The target was a RelE/StbE family mRNA interferase toxin of a type II toxin-antitoxin system, from the Parcubacteria group: MIIRFTSKFRKAYKKMPKMVKIRAKEREKIFRKNPFDARLDTHKLHGKYKEYWAFTVVGQYRIMLAFSGKEFVDFINIGTHDIHK

The starting design was a 93-residue helical minibinder: GEEEEEEEEEEEERKDRLEDEVGNLGLRAGETGDESKLREYVSSLSKEDQKYLLEAMKEVPEEDKEQQTNPKDLEILLNATFIIIRVLKEFLQ

Predicted complex (target, then binder):
Amino acid sequence: MIIRFTSKFRKAYKKMPKMVKIRAKEREKIFRKNPFDARLDTHKLHGKYKEYWAFTVVGQYRIMLAFSGKEFVDFINIGTHDIHK
Amino acid sequence: GEEEEEEEEEEEERKDRLEDEVGNLGLRAGETGDESKLREYVSSLSKEDQKYLLEAMKEVPEEDKEQQTNPKDLEILLNATFIIIRVLKEFLQ
């Protein structure tokens, strides 16, 4: 599995609080081993984002992602629930 | 030269790992109420690394000053940071 980081994700990540960044790195390691690990609460989004998924970082912070074929996952955005709107 | 640049980059990566480890242990302590793994990790560090972490954890990113973070999320993040700072101060006394 190859994770790719979009420019939107990189810009959003740079703005995250330090502790969010620290937890996000740890959650990425979990995701690489098993995208559906229970700790992540990886779930499909609804509405206009129905082709996207999200997993929990800490509190209300989430990473939004898309599975692309069998090999690739794109990390699209990071932030609170507002990134789903 | 190149050897000095390489050593400087390795030291920066080592310090980044220190911050990551103490940060994750602080978050765990806040989530579980159990500080034992955090204390164990901090006790294994040199006083120089403990001092480095104390200063690193006290700094507030300027980009966070103007943001309105959800109060519950802010409480989680600040609590983890407070636990880390308190433990570091205890070992440095």

The site covered the target's stretch from Met16 to Glu26, mostly helical, and a neighbouring patch from Val58 to Tyr61. The binder's first helix lay along the helical stretch, its third approached the target's Pro17 and Lys18, and its fourth reached across to the patch. All structures and binding outcomes here were computed, with no affinity measurements behind them.

Trial 1 combined D20E and E31R in the first helix, where Asp20 formed a salt bridge with the target's Lys25 and Glu31 with its Arg23. Per the model, the pair probably lowered affinity sharply. No reliable pose emerged. Arginine facing arginine could have turned attraction into repulsion, though the longer acid at position 20 may have contributed.

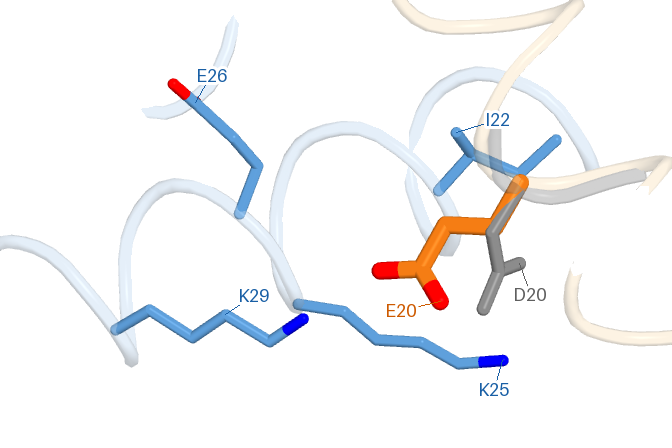
D20E overlaid near target Lys25 and Glu26, with the old side chain gray, the new one orange and target residues blue. These views use one predicted model apiece and draw its polar contacts as dashes; some don't hold up in repeat predictions, and the text doesn't count them.

Trial 2 made the swap L27F in the first helix, where leucine rested against the target's Met19 and Arg23. Predicted binding was much higher, and this became the running best. Phenylalanine kept the same partners, although the binder's Leu77 lost touch with the target's Pro17. The broad ring probably covered the methionine and the arginine's hydrocarbon stem more fully.

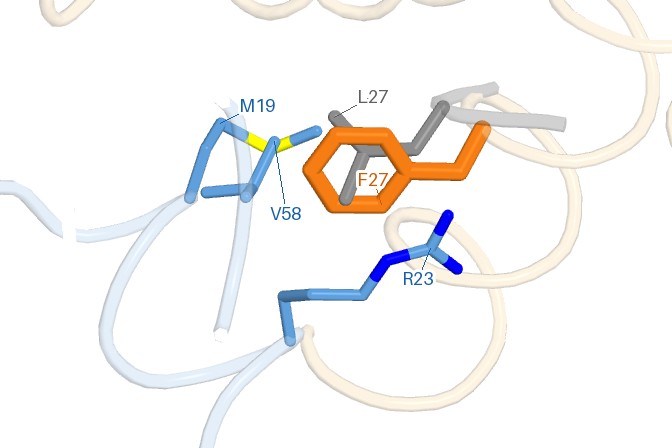
L27F with target Met19, Arg23 and Val58.

Trial 3 tested D20Y, replacing the aspartate paired with the target's Lys25. The swap was predicted to leave an about equally good binder, and was not kept. Tyrosine lay against the target's Lys25 and Glu26, so packing may have made up for the lost salt bridge.

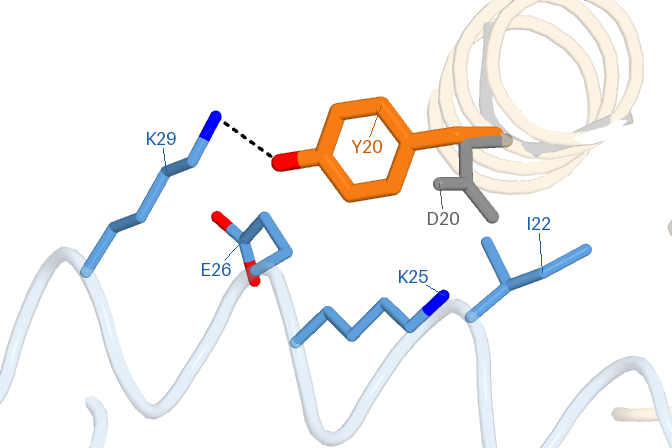
D20Y with target Ile22, Lys25, Glu26 and Lys29.

Trial 4 joined Q67W and N70D in the loop before the fourth helix, where Gln67 grazed the target's Thr80 and Asn70 its Gln60. The running best was predicted to remain by far the better binder. The variant had no dependable pose. Such light contacts explained little, though added bulk or charge might have disturbed the loop.

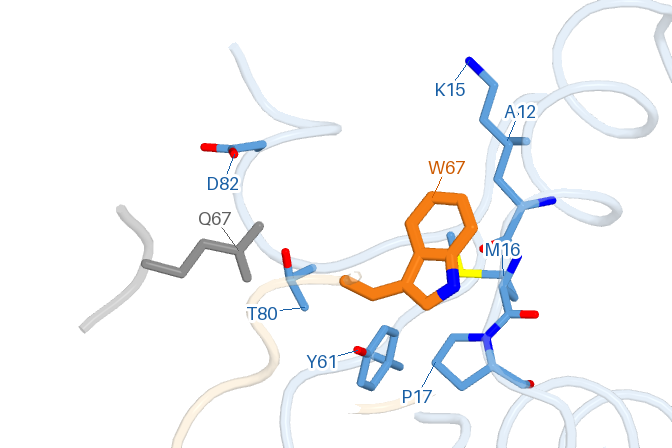
Q67W overlaid near target Pro17, Tyr61 and Thr80.

Trial 5 paired E19N with E59W. Glu19, in the first helix, made a salt bridge with the target's Lys18, while Glu59, in the third, hydrogen-bonded to that lysine's backbone. Per the model, affinity probably rose, and both swaps were carried forward. Asn19 hydrogen-bonded to and packed against the lysine, whereas Trp59 made no lasting contact. The binder's Gln67 and Leu77 settled against the target's Pro17, and its Ile84 left the target's Met19. A small reseating may have helped, but neither swap was isolated.

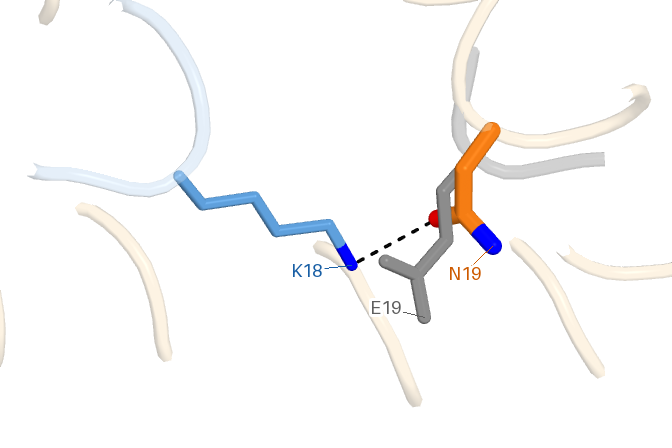
E19N with target Lys18.

Trial 6 combined N19E, replacing the asparagine on the target's Lys18, with V42I, at a second-helix position without steady target contact. Predicted binding was lower, and the pair was dropped. The salt bridge returned, and Ile42 stayed off the interface. This suggested that asparagine's close fit suited the lysine better than an opposite charge, although an effect of Ile42 on the fold remained possible.

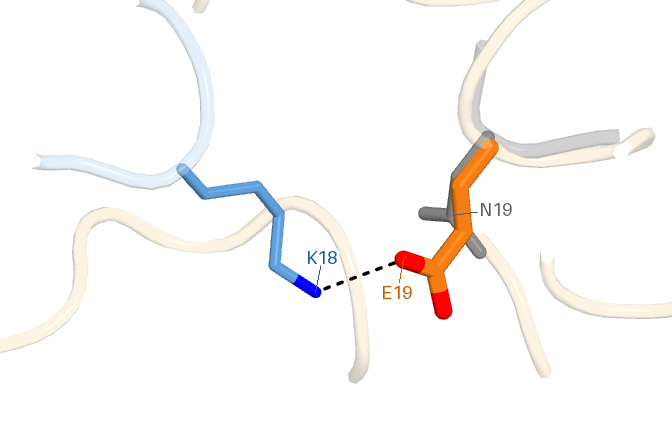
N19E with target Lys18.

Trial 7 brought together F27G, T69Y and D73S. Phe27 covered the target's Met19 and Arg23, and Thr69, in the loop, brushed its Pro17 and Tyr61. Asp73, in the fourth helix, sat against the target's Gly59, Gln60 and Tyr61, hydrogen-bonding to the Gln60 backbone. These swaps left a much weaker predicted binder, with no credible pose. Glycine removed the ring and tends to loosen helices, a plausible cause among several.

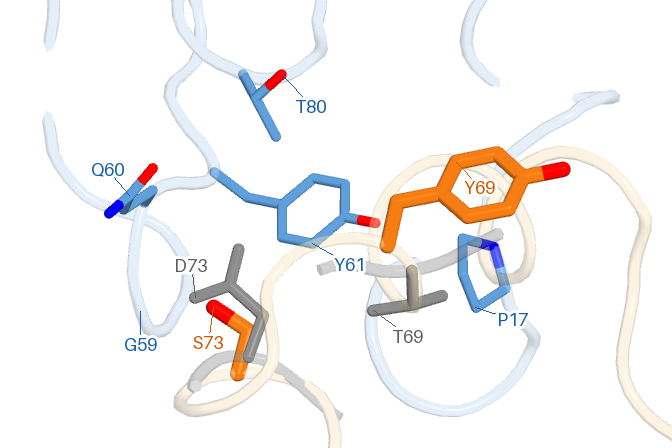
D73S and T69Y overlaid near target Pro17, Gly59, Gln60 and Tyr61.

Trial 8 introduced N19T, G23L and L77Q. Asn19 held the target's Lys18, Gly23 skimmed its Met19 and Ile22, and Leu77, in the fourth helix, nestled among its Pro17, Met19, Val20 and Val58. The running best was expected to bind far better, and the variant could not be placed with confidence. Leucine may have crowded the gap that glycine left, or glutamine may have been too polar for its greasy surroundings.

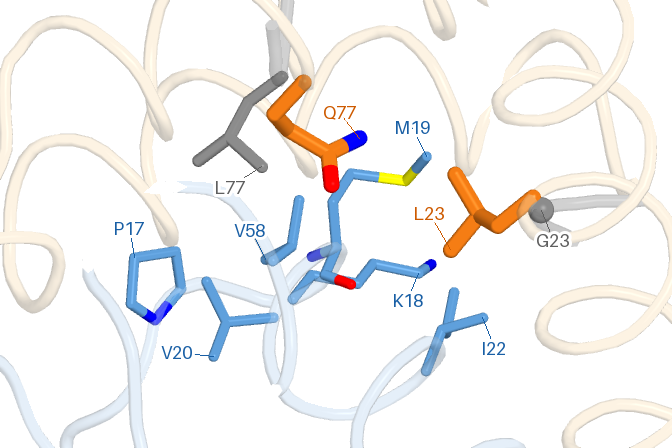
L77Q and G23L overlaid near target Met19, Val20, Ile22 and Val58.

Trial 9 tried F27Y, T69F and L77W, enlarging the residues on the target's Met19 and Arg23, beside its Pro17 and Tyr61, and in its nonpolar patch around Val20, respectively. Per the model, affinity probably fell steeply. The binder took a different pose, with Tyr27 on the target's Arg4, Phe69 among its Phe5, Tyr13, Lys25 and Glu28, and Trp77 just reaching its Arg10. The original site perhaps could not hold so much extra bulk.

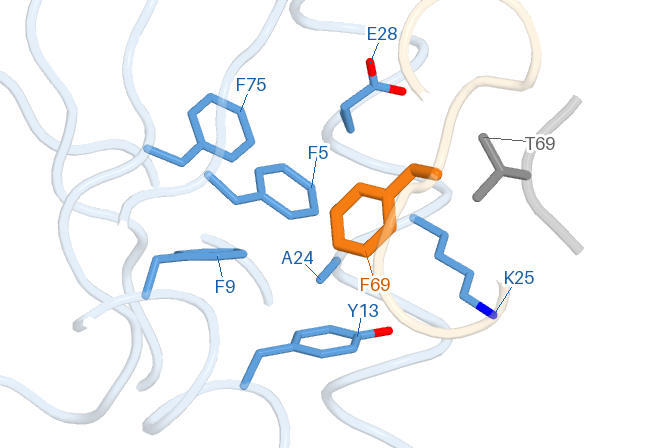
T69F in an overlay with target Phe5, Tyr13, Lys25 and Glu28.

Trial 10 coupled N70S with F82L. Asn70 lightly touched the target's Gln60, and Phe82, in the fourth helix, had no regular partner on the target. Predicted binding held roughly steady, and the running best stayed. Neither new residue engaged the target, so little seemed to have been gained or lost.

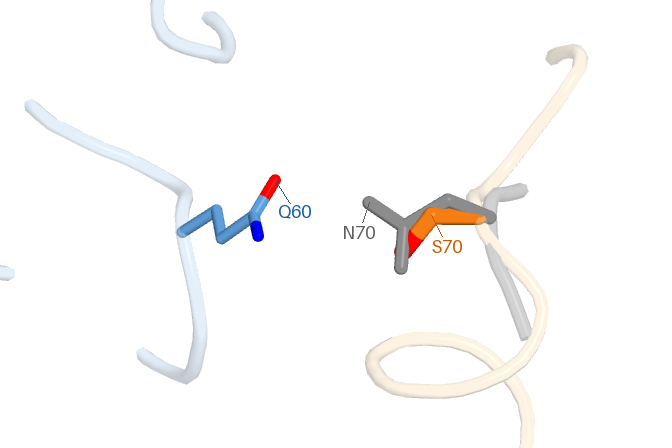
N70S with target Gln60.

Trial 11 made the swap K15R at a first-helix position lacking any persistent target contact. It left a binder of about equal predicted strength and was not adopted. Arginine preserved the charge and likewise stayed clear of the target.

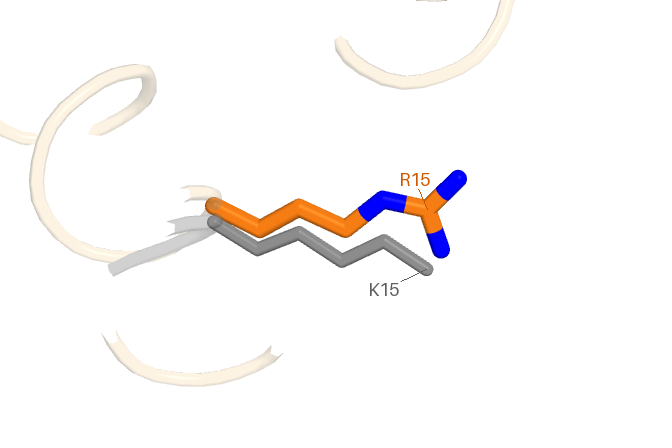
K15R, with no target residue near enough to draw.

Trial 12 combined D64I, N70S and D73T. Asp64, in the third helix, skirted the target's Pro17, Lys18 and Met19; Asn70 grazed its Gln60; and Asp73 lay along its Gly59 to Tyr61, bonded to the Gln60 backbone. The running best was outperformed in predicted binding, and all three swaps were kept. Thr73 retained that hydrogen bond and the packing on Gly59 and Tyr61. Ser70 now packed against Gln60 and bonded to it through backbone, while Ile64 only brushed Met19.

Elsewhere, the binder's Glu63 met the target's Pro17 and bonded to its Lys18 backbone, and the binder's Gln67 bonded to the target's Tyr61, though Leu77 again left Pro17. Since N70S had shown no benefit in trial 10, the gain probably depended on one or both companions, perhaps through a better-seated loop.

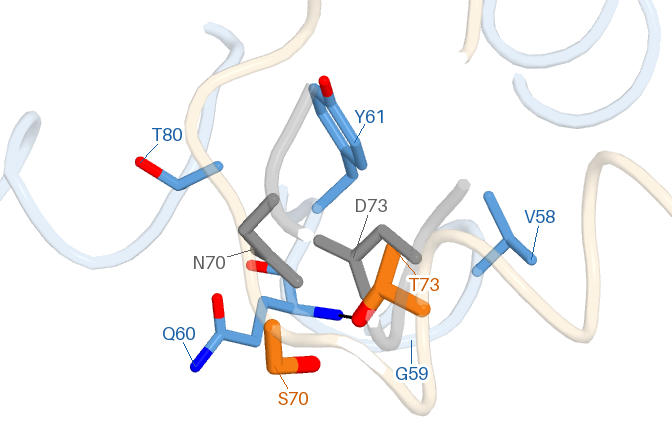
D73T and N70S with target Gly59, Gln60 and Tyr61.

Trial 13 tested E31L, E63Q and A80T. Glu31 paired with the target's Arg23, Glu63 engaged its Pro17 and Lys18 backbone, and Ala80, in the fourth helix, just reached its Met19. Per the model, affinity probably dropped greatly. No trustworthy pose remained. Leucine could not sustain the salt bridge, but the other swaps may have shared the blame.

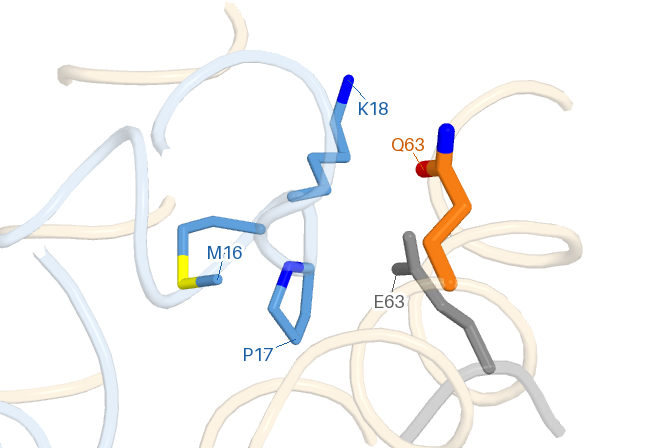
E63Q overlaid near target Met16, Pro17 and Lys18.

Trial 14 made the swap N24D in the first helix, where asparagine leaned on the target's Glu26. Predicted binding was essentially unchanged, so Asn24 stayed. Aspartate packed against the same residue, suggesting that shape mattered more than charge here.

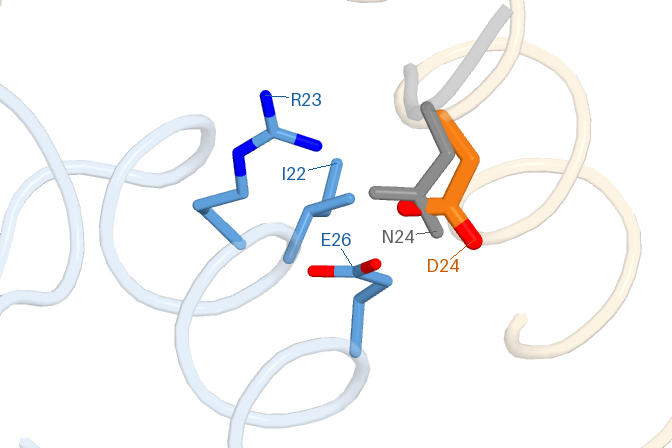
N24D with target Ile22, Arg23 and Glu26.

Trial 15 paired F27D with M57E. Phe27 lay over the target's Met19 and Arg23, and Met57, in the third helix, against its Lys18. The swaps left a far weaker predicted binder without a well-defined pose. Although both acids were placed near positive residues, they probably could not replace the nonpolar packing.

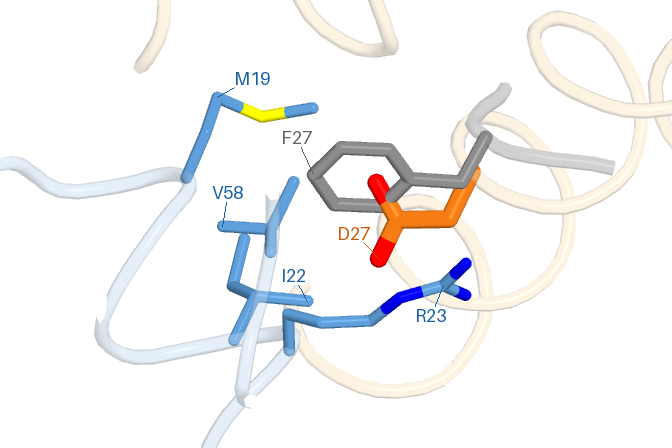
F27D overlaid near target Met19, Ile22, Arg23 and Val58.

Trial 16 combined E31G, at the salt bridge to the target's Arg23, with V60Y, where a third-helix valine pressed against its Lys18. The running best was predicted to be much the stronger binder, and the variant's placement was uncertain. The lost charge, a loosened helix or crowding by tyrosine could each have contributed.

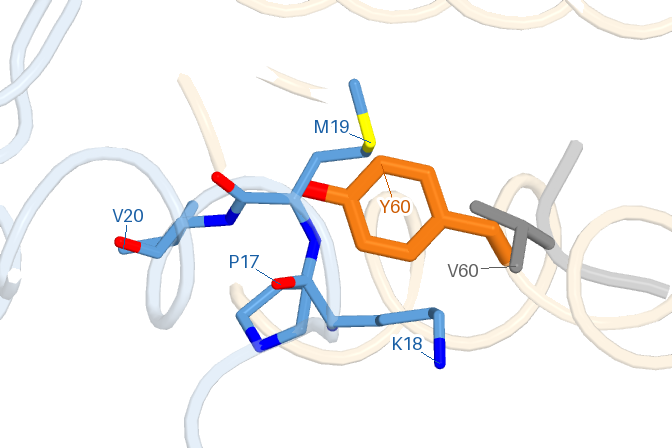
V60Y overlaid near target Pro17, Lys18, Met19 and Val20.

Trial 17 joined E31Q and L77F, changing the glutamate paired with the target's Arg23 and the leucine against its Val20 and Val58. Per the model, affinity probably declined severely. The binder shifted to another pose, where Gln31 had no stable partner and Phe77 lay on the target's Ile2 and Arg4. Either the missing charge or the larger ring might have displaced it.

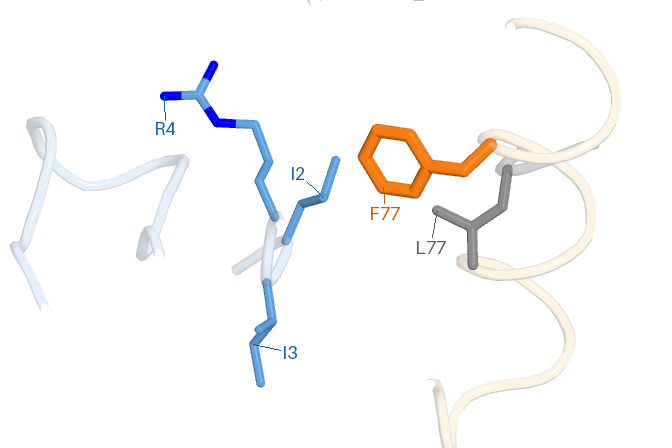
L77F in an overlay with target Ile2, Ile3 and Arg4.

The overall best came from trial 12 and carried E19N, L27F, E59W, D64I, N70S and D73T. With a confidently modelled interface, it was predicted to bind far better than the start: GEEEEEEEEEEEERKDRLNDEVGNLGFRAGETGDESKLREYVSSLSKEDQKYLLEAMKWVPEEIKEQQTSPKTLEILLNATFIIIRVLKEFLQ

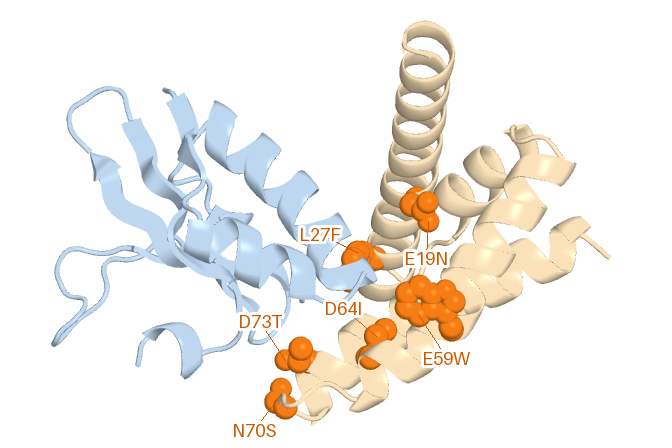
The final complex, with the target pale blue, the binder pale orange and side chains differing from the start as orange spheres.

The predictions favored a nonpolar centre with polar contacts around it. The clearest preference was phenylalanine at binder position 27, over the target's Met19 and Arg23. Leucine at 77, against the target's Val20 and Val58, and glutamate at 31, facing its Arg23, also appeared worth keeping: every variant replacing either fared far worse, though always with other swaps present.

Around the target's Lys18, the favored binder offered asparagine at 19, nonpolar side chains at 57 and 60, and a hydrogen bond from Glu63 to the lysine's backbone. Along the target's Gly59 to Tyr61, it used glutamine at 67 and small hydroxyl-bearing residues at 69, 70 and 73. Binder positions 15, 20 and 24 tolerated the single swaps tried. The predictions argued against combinations that removed the acid at 31, replaced the phenylalanine at 27, put polar or aromatic side chains at 77, or added large rings at 60, 67 or 69.